# Substitutions in a minibinder against a Deinococcus CopC domain protein

The target was a CopC domain-containing protein from Deinococcus, possibly one domain of a longer chain. Its binding site spanned several strands, their neighbouring loops and a short stretch of helix.

Target sequence: MKKILMLLTALTLSTATAHTAVSSITPSLNAVVAAPRAVQLKFSEPIKLRFSTFRVMAIPAGQSVEAAAKLALAEKADSGRLVSLPLSATITAAQLSIALKANLKSGQYVIAWKILSEDGHPVTGQSTFRIK

Starting minibinder, 86 residues: SEEEMMKVAERLLGEVFGEEEEKKEFKEFFAEAELENMFMDNLKNIKAEVEKTGLGEKEKQEKFEEEVREDLESLKKMFLRWKASQ

Co-folded model of the target and the binder:
Amino acid sequence: MKKILMLLTALTLSTATAHTAVSSITPSLNAVVAAPRAVQLKFSEPIKLRFSTFRVMAIPAGQSVEAAAKLALAEKADSGRLVSLPLSATITAAQLSIALKANLKSGQYVIAWKILSEDGHPVTGQSTFRIK
Amino acid sequence: SEEEMMKVAERLLGEVFGEEEEKKEFKEFFAEAELENMFMDNLKNIKAEVEKTGLGEKEKQEKFEEEVREDLESLKKMFLRWKASQ
């Protein structure tokens, strides 16, 4: 009796090389929260905020998180589409608090970033939360 | 205007990079990393901050250029680290 079960599993590991990464976010991924006044990010290493972009935006109905993040990163810092307020200072920081507009509506939100690390590699990412 | 600010930045880039080949490589790095919007936003912020000062117009221009040059020097350092890691 001969059973030849050859399971060829092609594991494609898609890894983005991250030279600077967001190590924690509040609200956490997929959290359901009361409307926060700010989003907090901690970084795995200090970053130059001047060469970084951080945006928070409501996710339009029917739009993916990834599409909403791309739209948010294309916005000017003071855009009316964003719920994040512009950063008030440019510094090197291990953590950041992004102030948000008051009176945020219930719904799904994206936090999006593009960070130019000290070694010159851009790192993009996003997270989501829901306001109840 | 954005066009005028970009002309100043282009001139200052020539001063920050002494060798044309390295400047050309930096421009490729800059474009691939899609840094144009971030850099333009930084220029606008510098201009707005300089305009708030009580300085004369010549001093405002000098301060604007000094700040832009500092940003370009910082980006140059990041680019050179990136290049060394390739």
């Amino acid at each position: 009796m001969k059973k030849i079960l050859m399971l060829l599993t092609a594991l494609t590991l898609s890894t983005a090389t991250a030279h600077t990464a967001v190590s924690s976010i509040t609200p956490s991924l997929n959290a359901v929260v009361a409307a926060p006044r700010a989003v907090q990010l901690k970084f795995s290493e200090p970053i130059k905020l001047r060469f970084s972009t951080f945006r928070v935006m409501a996710i339009p109905a029917g739009q993916s998180v990834e599409a909403a993040a791309k739209l948010a990163l294309a916005e000017k810092a003071d855009s009316g589409r964003l719920v994040s307020l512009p950063l008030s200072a440019t510094i090197t920081a291990a953590q950041l608090s992004i102030a948000l507009k008051a009176n945020l509506k219930s719904g799904q939100y994206v936090i999006a970033w593009k960070i130019l690390s000290e070694d010159g590699h851009p790192v993009t990412g996003q997270s989501t939360f829901r306001i109840k | 205007s954005e066009e005028e600010m970009m002309k100043v930045a282009e001139r200052l880039l020539g001063e920050v990079f002494g060798e044309e080949e390295e400047k050309k490589e930096f421009k490729e790095f800059f474009a691939e990393a899609e840094l144009e919007n971030m850099f333009m936003d930084n220029l606008k912020n510098i201009k707005a901050e300089v305009e708030k000062t009580g300085l004369g117009e010549k001093e405002k221009q000098e301060k604007f250029e000094e700040e832009v040059r500092e940003d370009l020097e910082s980006l140059k350092k990041m680019f050179l680290r990136w290049k060394a890691s390739q």

The site included target residues R50 to R55, L73 to D78, L87 to T90 and K114 to P122. Every substitution was made in the binder, and each step was compared with the parent sequence, meaning the best design up to that point. All structures and binding outcomes were computed predictions, not measurements.

## Step 1: F29W

Introduced into the starting binder, F29W was a predicted improvement for binding and was carried forward. F29, in helix 2, had rested against target G120. Tryptophan kept that contact, reached target L116 and hydrogen-bonded to the G120 backbone. Its larger ring and NH donor probably suited a surface where glycine left the main chain accessible.

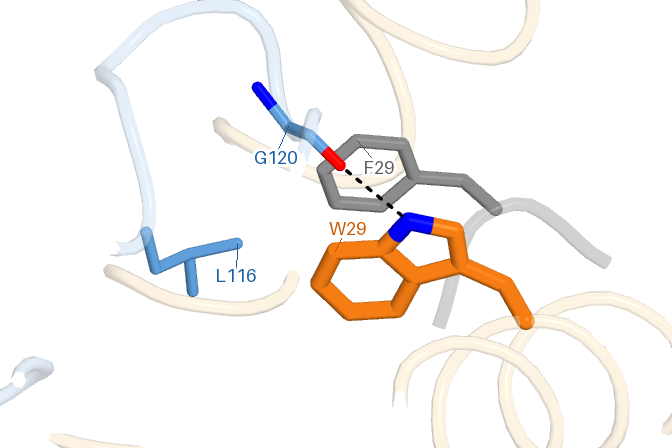
F29W beside target L116 and G120, with the old side chain gray, the new one orange and target residues blue. Each close-up shows one of several predicted models, with close polar atoms joined by dashes; a bond that most other predictions lack is treated as absent in the text.

## Step 2: A33Q and W82R

With A33Q and W82R, the binder was predicted to bind less readily, and both were dropped. Position 33 kept its contacts. In helix 4, R82 still lay against target G120 and H121 but lacked W82's backbone hydrogen bond with target D119. Binder E34 also lost its backbone hydrogen bond and salt bridge to target K114. These losses may have outweighed a new bond from binder D41 to the target A77 backbone.

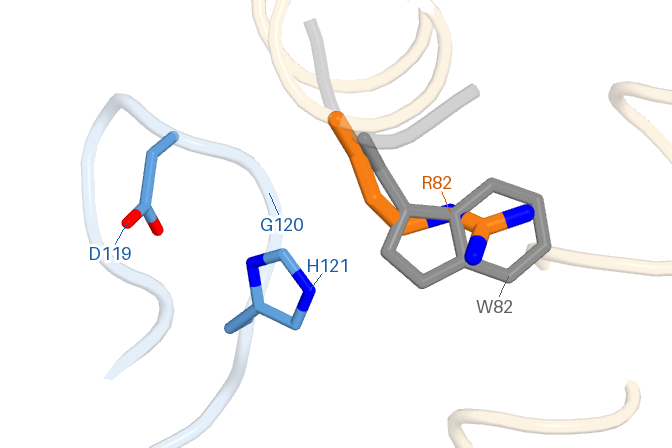
W82R with target D119, G120 and H121.

## Step 3: N37I and N42L

According to the model, N37I and N42L likely enhanced binding, and both entered the parent sequence. In helix 3, I37 replaced a hydrogen bond to the target A74 backbone with packing on that residue. L42 gave up a bond to the target R50 backbone but packed against both R50 and F51. Nonpolar contact seemed worth more than these polar bonds, although neither substitution was tested alone.

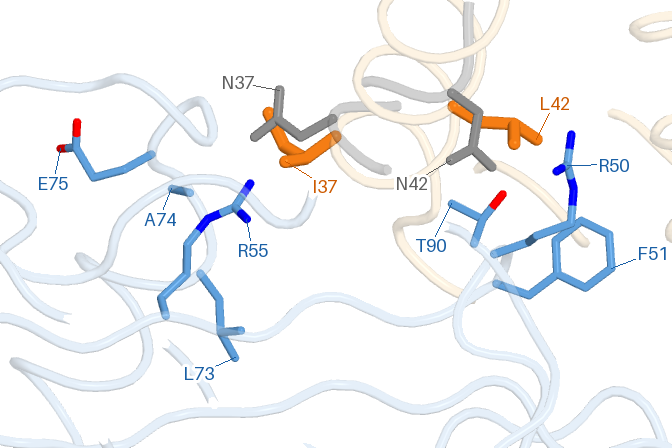
N37I and N42L among target residues including R50, F51 and A74.

## Step 4: E49M

Had E49M been adopted, the target would have been held more weakly, the model predicted. E49, in helix 3, had only grazed target S88, and methionine found no lasting partner. Binder D71 regained packing on target R50, so the contacts did not explain the decline.

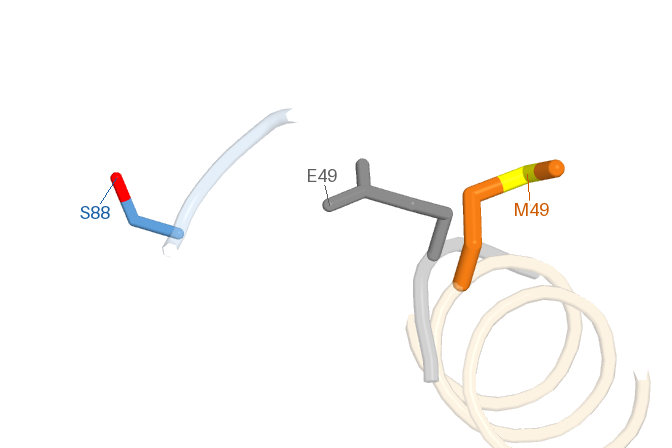
E49M near target S88.

## Step 5: L42F

Compared with the parent sequence, the binder carrying L42F showed a loss of predicted affinity, so leucine stayed. Phenylalanine kept the contact with target R50 but not F51, and binder I37 came away from target A74. Although binder D71 gained packing on R50, the bulkier ring may have kept helix 3 from seating well.

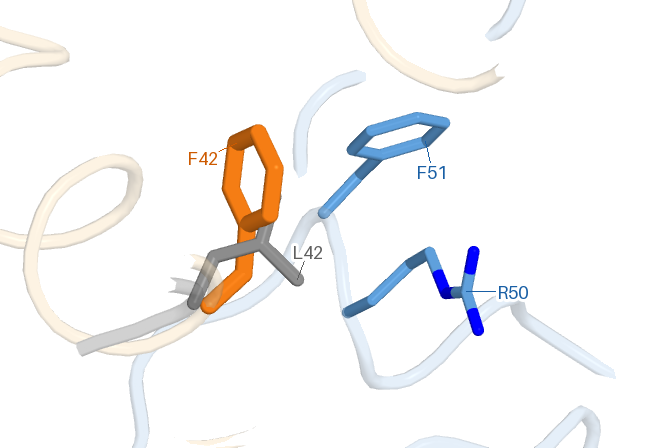
L42F with target R50 and F51.

## Step 6: E2H, W29N and E34D

Introduced together, E2H, W29N and E34D were a large predicted setback and were discarded. H2, in helix 1, lost the salt bridge to target K76. The shorter D34, in a loop, kept the backbone hydrogen bond to target K114 but lost the salt bridge. N29 gave up all of tryptophan's contacts with target L116 and G120, a likely contributor given step 1, though it was not isolated.

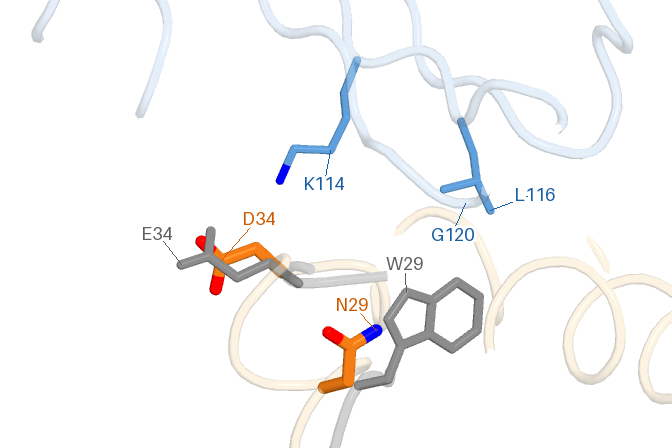
E34D and W29N with target K114, L116 and G120.

## Step 7: M38P

Carrying M38P, the binder was expected to bind far less readily, and methionine was retained. Both side chains packed against target F51 and S52, so the contacts offered no explanation. Proline lacks the backbone NH that helical hydrogen bonding needs, and it may have strained helix 3.

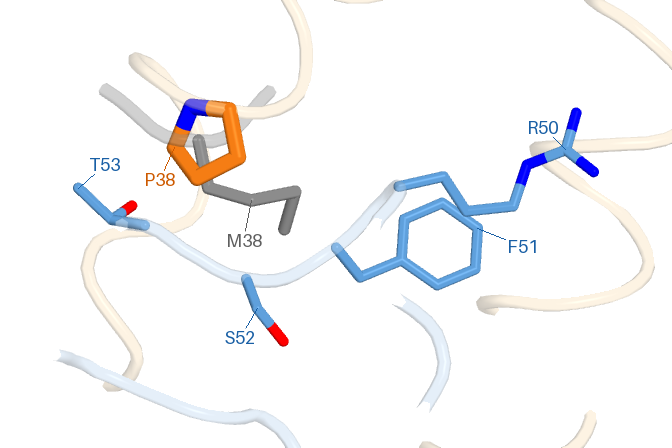
M38P beside target R50, F51, S52 and T53.

## Step 8: M38P and W82Y

By the model's account, M38P with W82Y likely diminished binding greatly, and neither was kept. P38 now only brushed target R50 to T53, and binder E34 lost its backbone hydrogen bond to target K114. Y82 preserved tryptophan's contacts with target D119, G120 and H121. Proline alone had already been very costly, so tyrosine's own effect remained unclear.

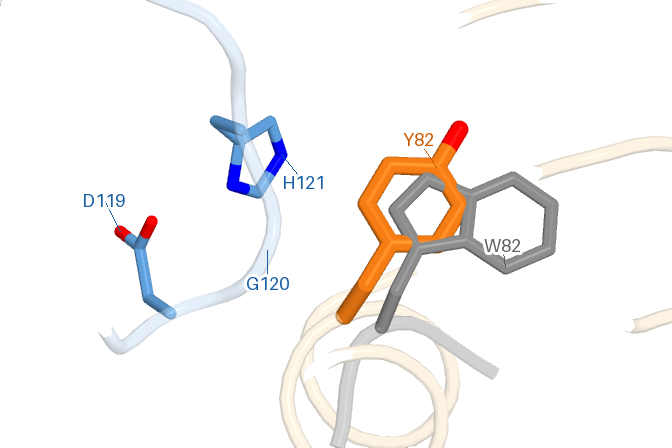
W82Y with target D119, G120 and H121.

## Step 9: E34Y and M78A

Adopting E34Y and M78A would have left the target far more weakly held in the model. Y34 lost both bonds to target K114. M78, in helix 4, had spanned target F51, L116 and E118, whereas alanine scarcely reached the surface. Binder L35 and I37 also lost their packing. Either the lost polar anchor or the gap in the hydrophobic contact could have been responsible.

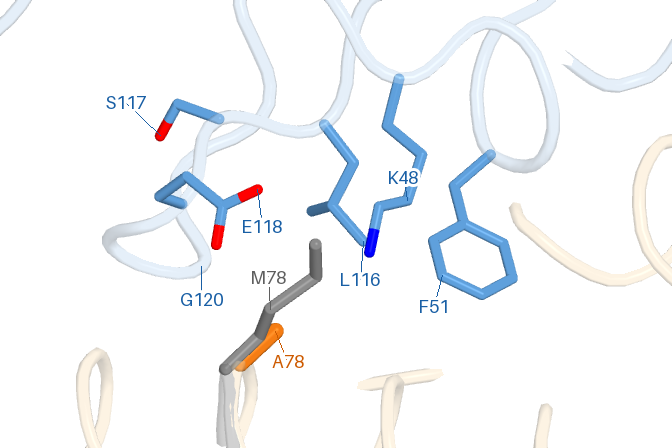
M78A among target residues including F51, L116 and E118.

## Step 10: R81H

Relative to the parent sequence, R81H showed essentially no change in predicted affinity, and arginine stayed. Histidine, in helix 4, kept the hydrogen bond to the target E118 backbone and the packing on D119. It lost the salt bridge to E118, which therefore seemed to add little.

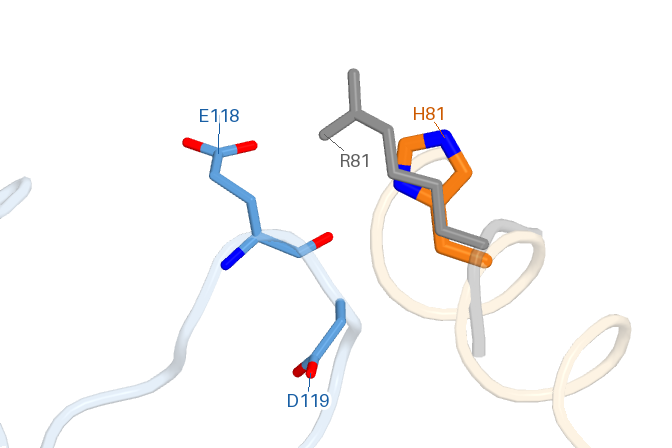
R81H with target E118 and D119.

## Step 11: F39L, I46L and D71S

Introduced as a set, F39L, I46L and D71S were a predicted improvement, and all joined the parent sequence. In helix 3, position 39 had no stable target contact before or after, and position 46 remained marginal. In helix 4, S71 replaced a salt bridge to target R50 with a hydrogen bond and stayed against F51. Binder N45 gained a bond to the target L87 backbone and binder E49 settled on target T90, while binder E34 lost its salt bridge. Helix 3 may have shifted favorably, but no single substitution could be credited.

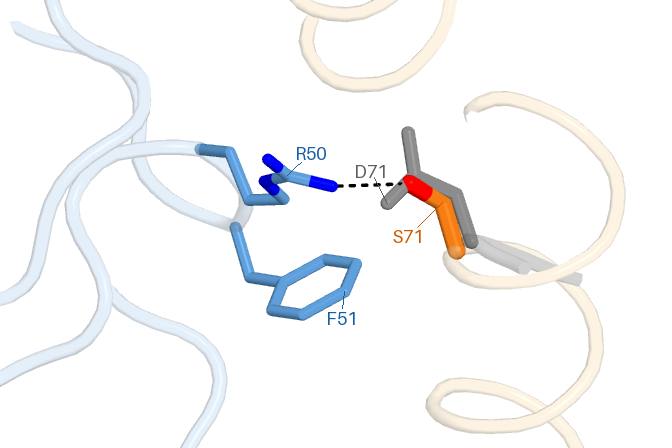
D71S with target R50 and F51.

## Step 12: L42A, S71A and R81A

With L42A, S71A and R81A, the binder was computed to bind less readily, and the set was dropped. A42 and A71 retained little contact with the target's R50 and F51 patch, and A81 lost both bonds to target E118. The contacts of binder N45 with target L87 and binder E49 with target T90 also lapsed. Alanine was probably too small to maintain this interface.

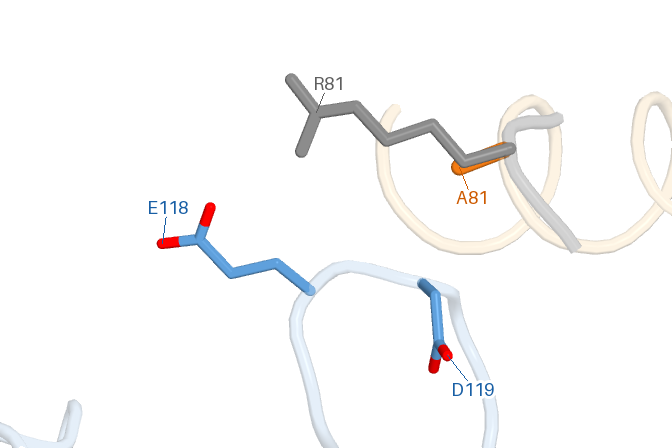
R81A with target E118 and D119.

## Step 13: E2F

The model suggested that E2F likely had no appreciable effect on binding, and it was not kept. Phenylalanine lost the salt bridge to target K76 and found no other partner, while binder M40 gained packing on that lysine. The bridge was apparently dispensable or compensated.

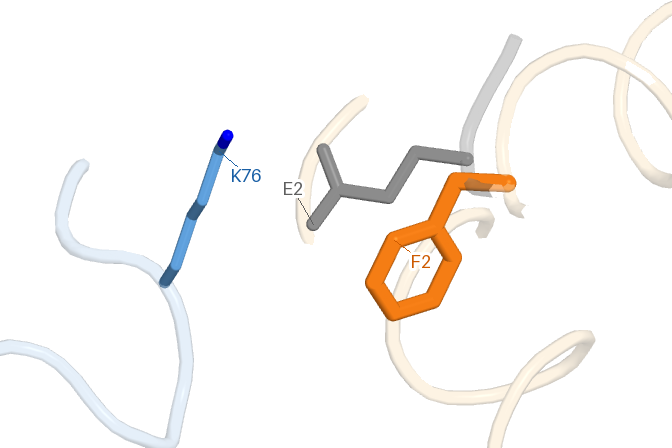
E2F near target K76.

## Step 14: E67D, S74W and R81K

Had E67D, S74W and R81K been adopted, the predicted hold on the target would have been about equally tight. Along helix 4, D67 lost the salt bridge to target R50, though binder E70 formed one instead, and K81 lost both bonds to target E118. W74 kept contact with target F51 and added K48. Gains and losses may have cancelled.

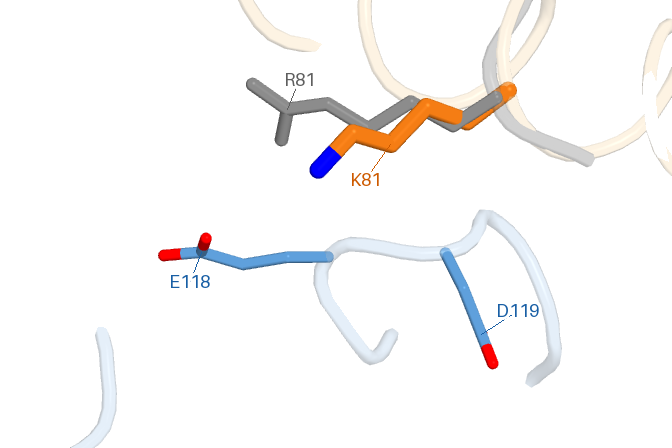
R81K with target E118 and D119.

## Step 15: N45L, K52A and E67P

The binder carrying N45L, K52A and E67P showed about the same computed affinity as the parent sequence, which remained in place. L45 exchanged a hydrogen bond to the target L87 backbone for packing along S88, A89 and T90. A52 lost only a glancing contact, and P67 lost the salt bridge to target R50. The new packing may have offset this and the reduced packing of binder L42 and E49.

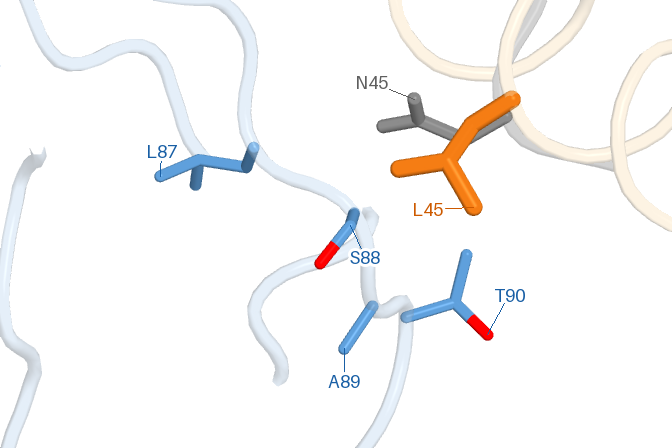
N45L along target L87, S88, A89 and T90.

## Step 16: I37N, M38A and M78Y

Placed in the parent sequence, I37N, M38A and M78Y were a large predicted setback and were rejected. N37 traded packing for hydrogen bonds to the backbone of target L73, A74 and E75, and A38 still touched target F51. Y78 kept methionine's partners and added target K48, S117 and G120. New salt bridges formed elsewhere, but binder E67 lost its bridge to target R50 and binder S71 left F51. The added contacts perhaps could not replace a close nonpolar fit.

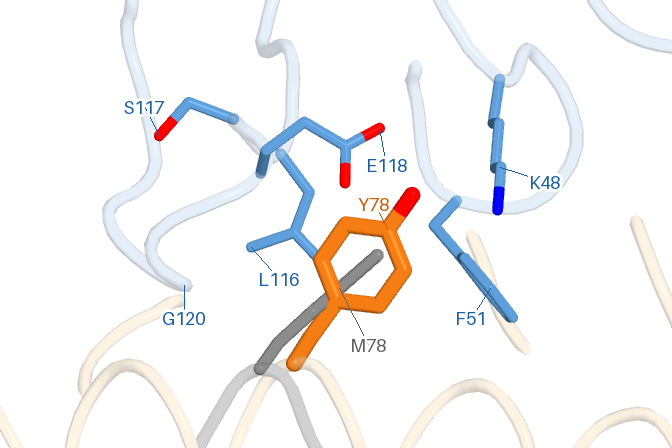
M78Y among target residues including K48, F51, L116 and E118.

## Step 17: E34Y, S74E and R81K

Bearing E34Y, S74E and R81K, the binder was predicted to bind far less readily, and none was retained. Y34 lost the backbone hydrogen bond to target K114. E74 formed salt bridges with target K48 and R50 but sat near the like-charged target E118, and binder E67 lost its bridge to R50. K81 again lost its bonds to E118. Because R81K had appeared in a neutral set, E34Y and S74E were the likelier causes.

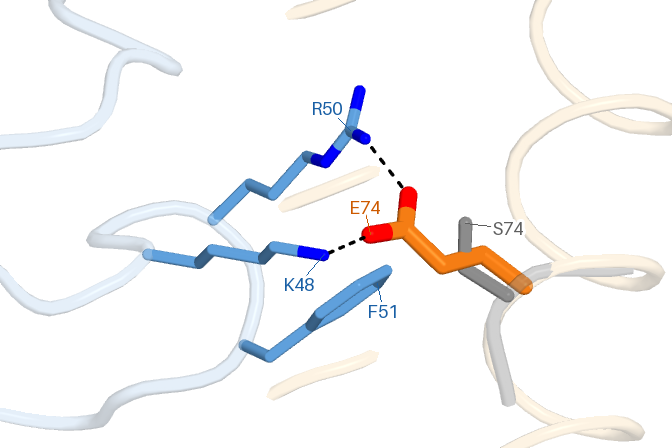
S74E with target K48, R50 and F51.

## The resulting design: F29W, N37I, F39L, N42L, I46L and D71S

The best design came from step 11. Its predicted binding was far better than that of the start, and its interface was modelled with confidence.

Final sequence: SEEEMMKVAERLLGEVFGEEEEKKEFKEWFAEAELEIMLMDLLKNLKAEVEKTGLGEKEKQEKFEEEVRESLESLKKMFLRWKASQ

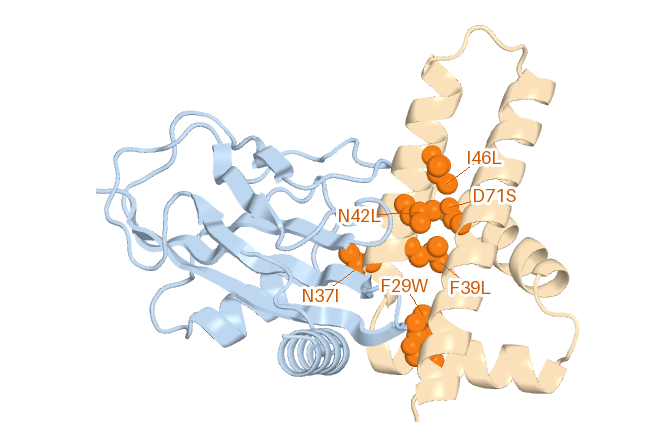
The whole final complex, with the target pale blue, the binder pale orange and side chains that differ from the start as orange spheres.

## What the predictions favored

The predictions favored a well-fitted nonpolar surface over target F51 and L116, supplied by binder W29, L35, M38, L42, L75 and M78. Single substitutions supported tryptophan over phenylalanine at binder position 29, leucine over phenylalanine at 42 and glutamate over methionine at 49. Isoleucine at 37, leucine at 39 and 46, serine at 71 and methionine at 78 were supported only in combinations.

Backbone hydrogen bonds bordered this patch, linking binder W29 to target G120, binder A33 and E34 to target K114, and binder W82 to target D119. Every variant that lost the E34 backbone bond fared worse, though each carried several substitutions. The salt bridges from binder positions 2, 34 and 81 appeared more expendable.

The clearest things to avoid in the binder were proline at 38, phenylalanine at 42 and methionine at 49. Combined substitutions also cautioned against a small polar residue at 29, tyrosine at 34, alanine or tyrosine at 78, an acidic residue at 74 near target E118, and trimming the side chains around target R50 and F51 to alanine.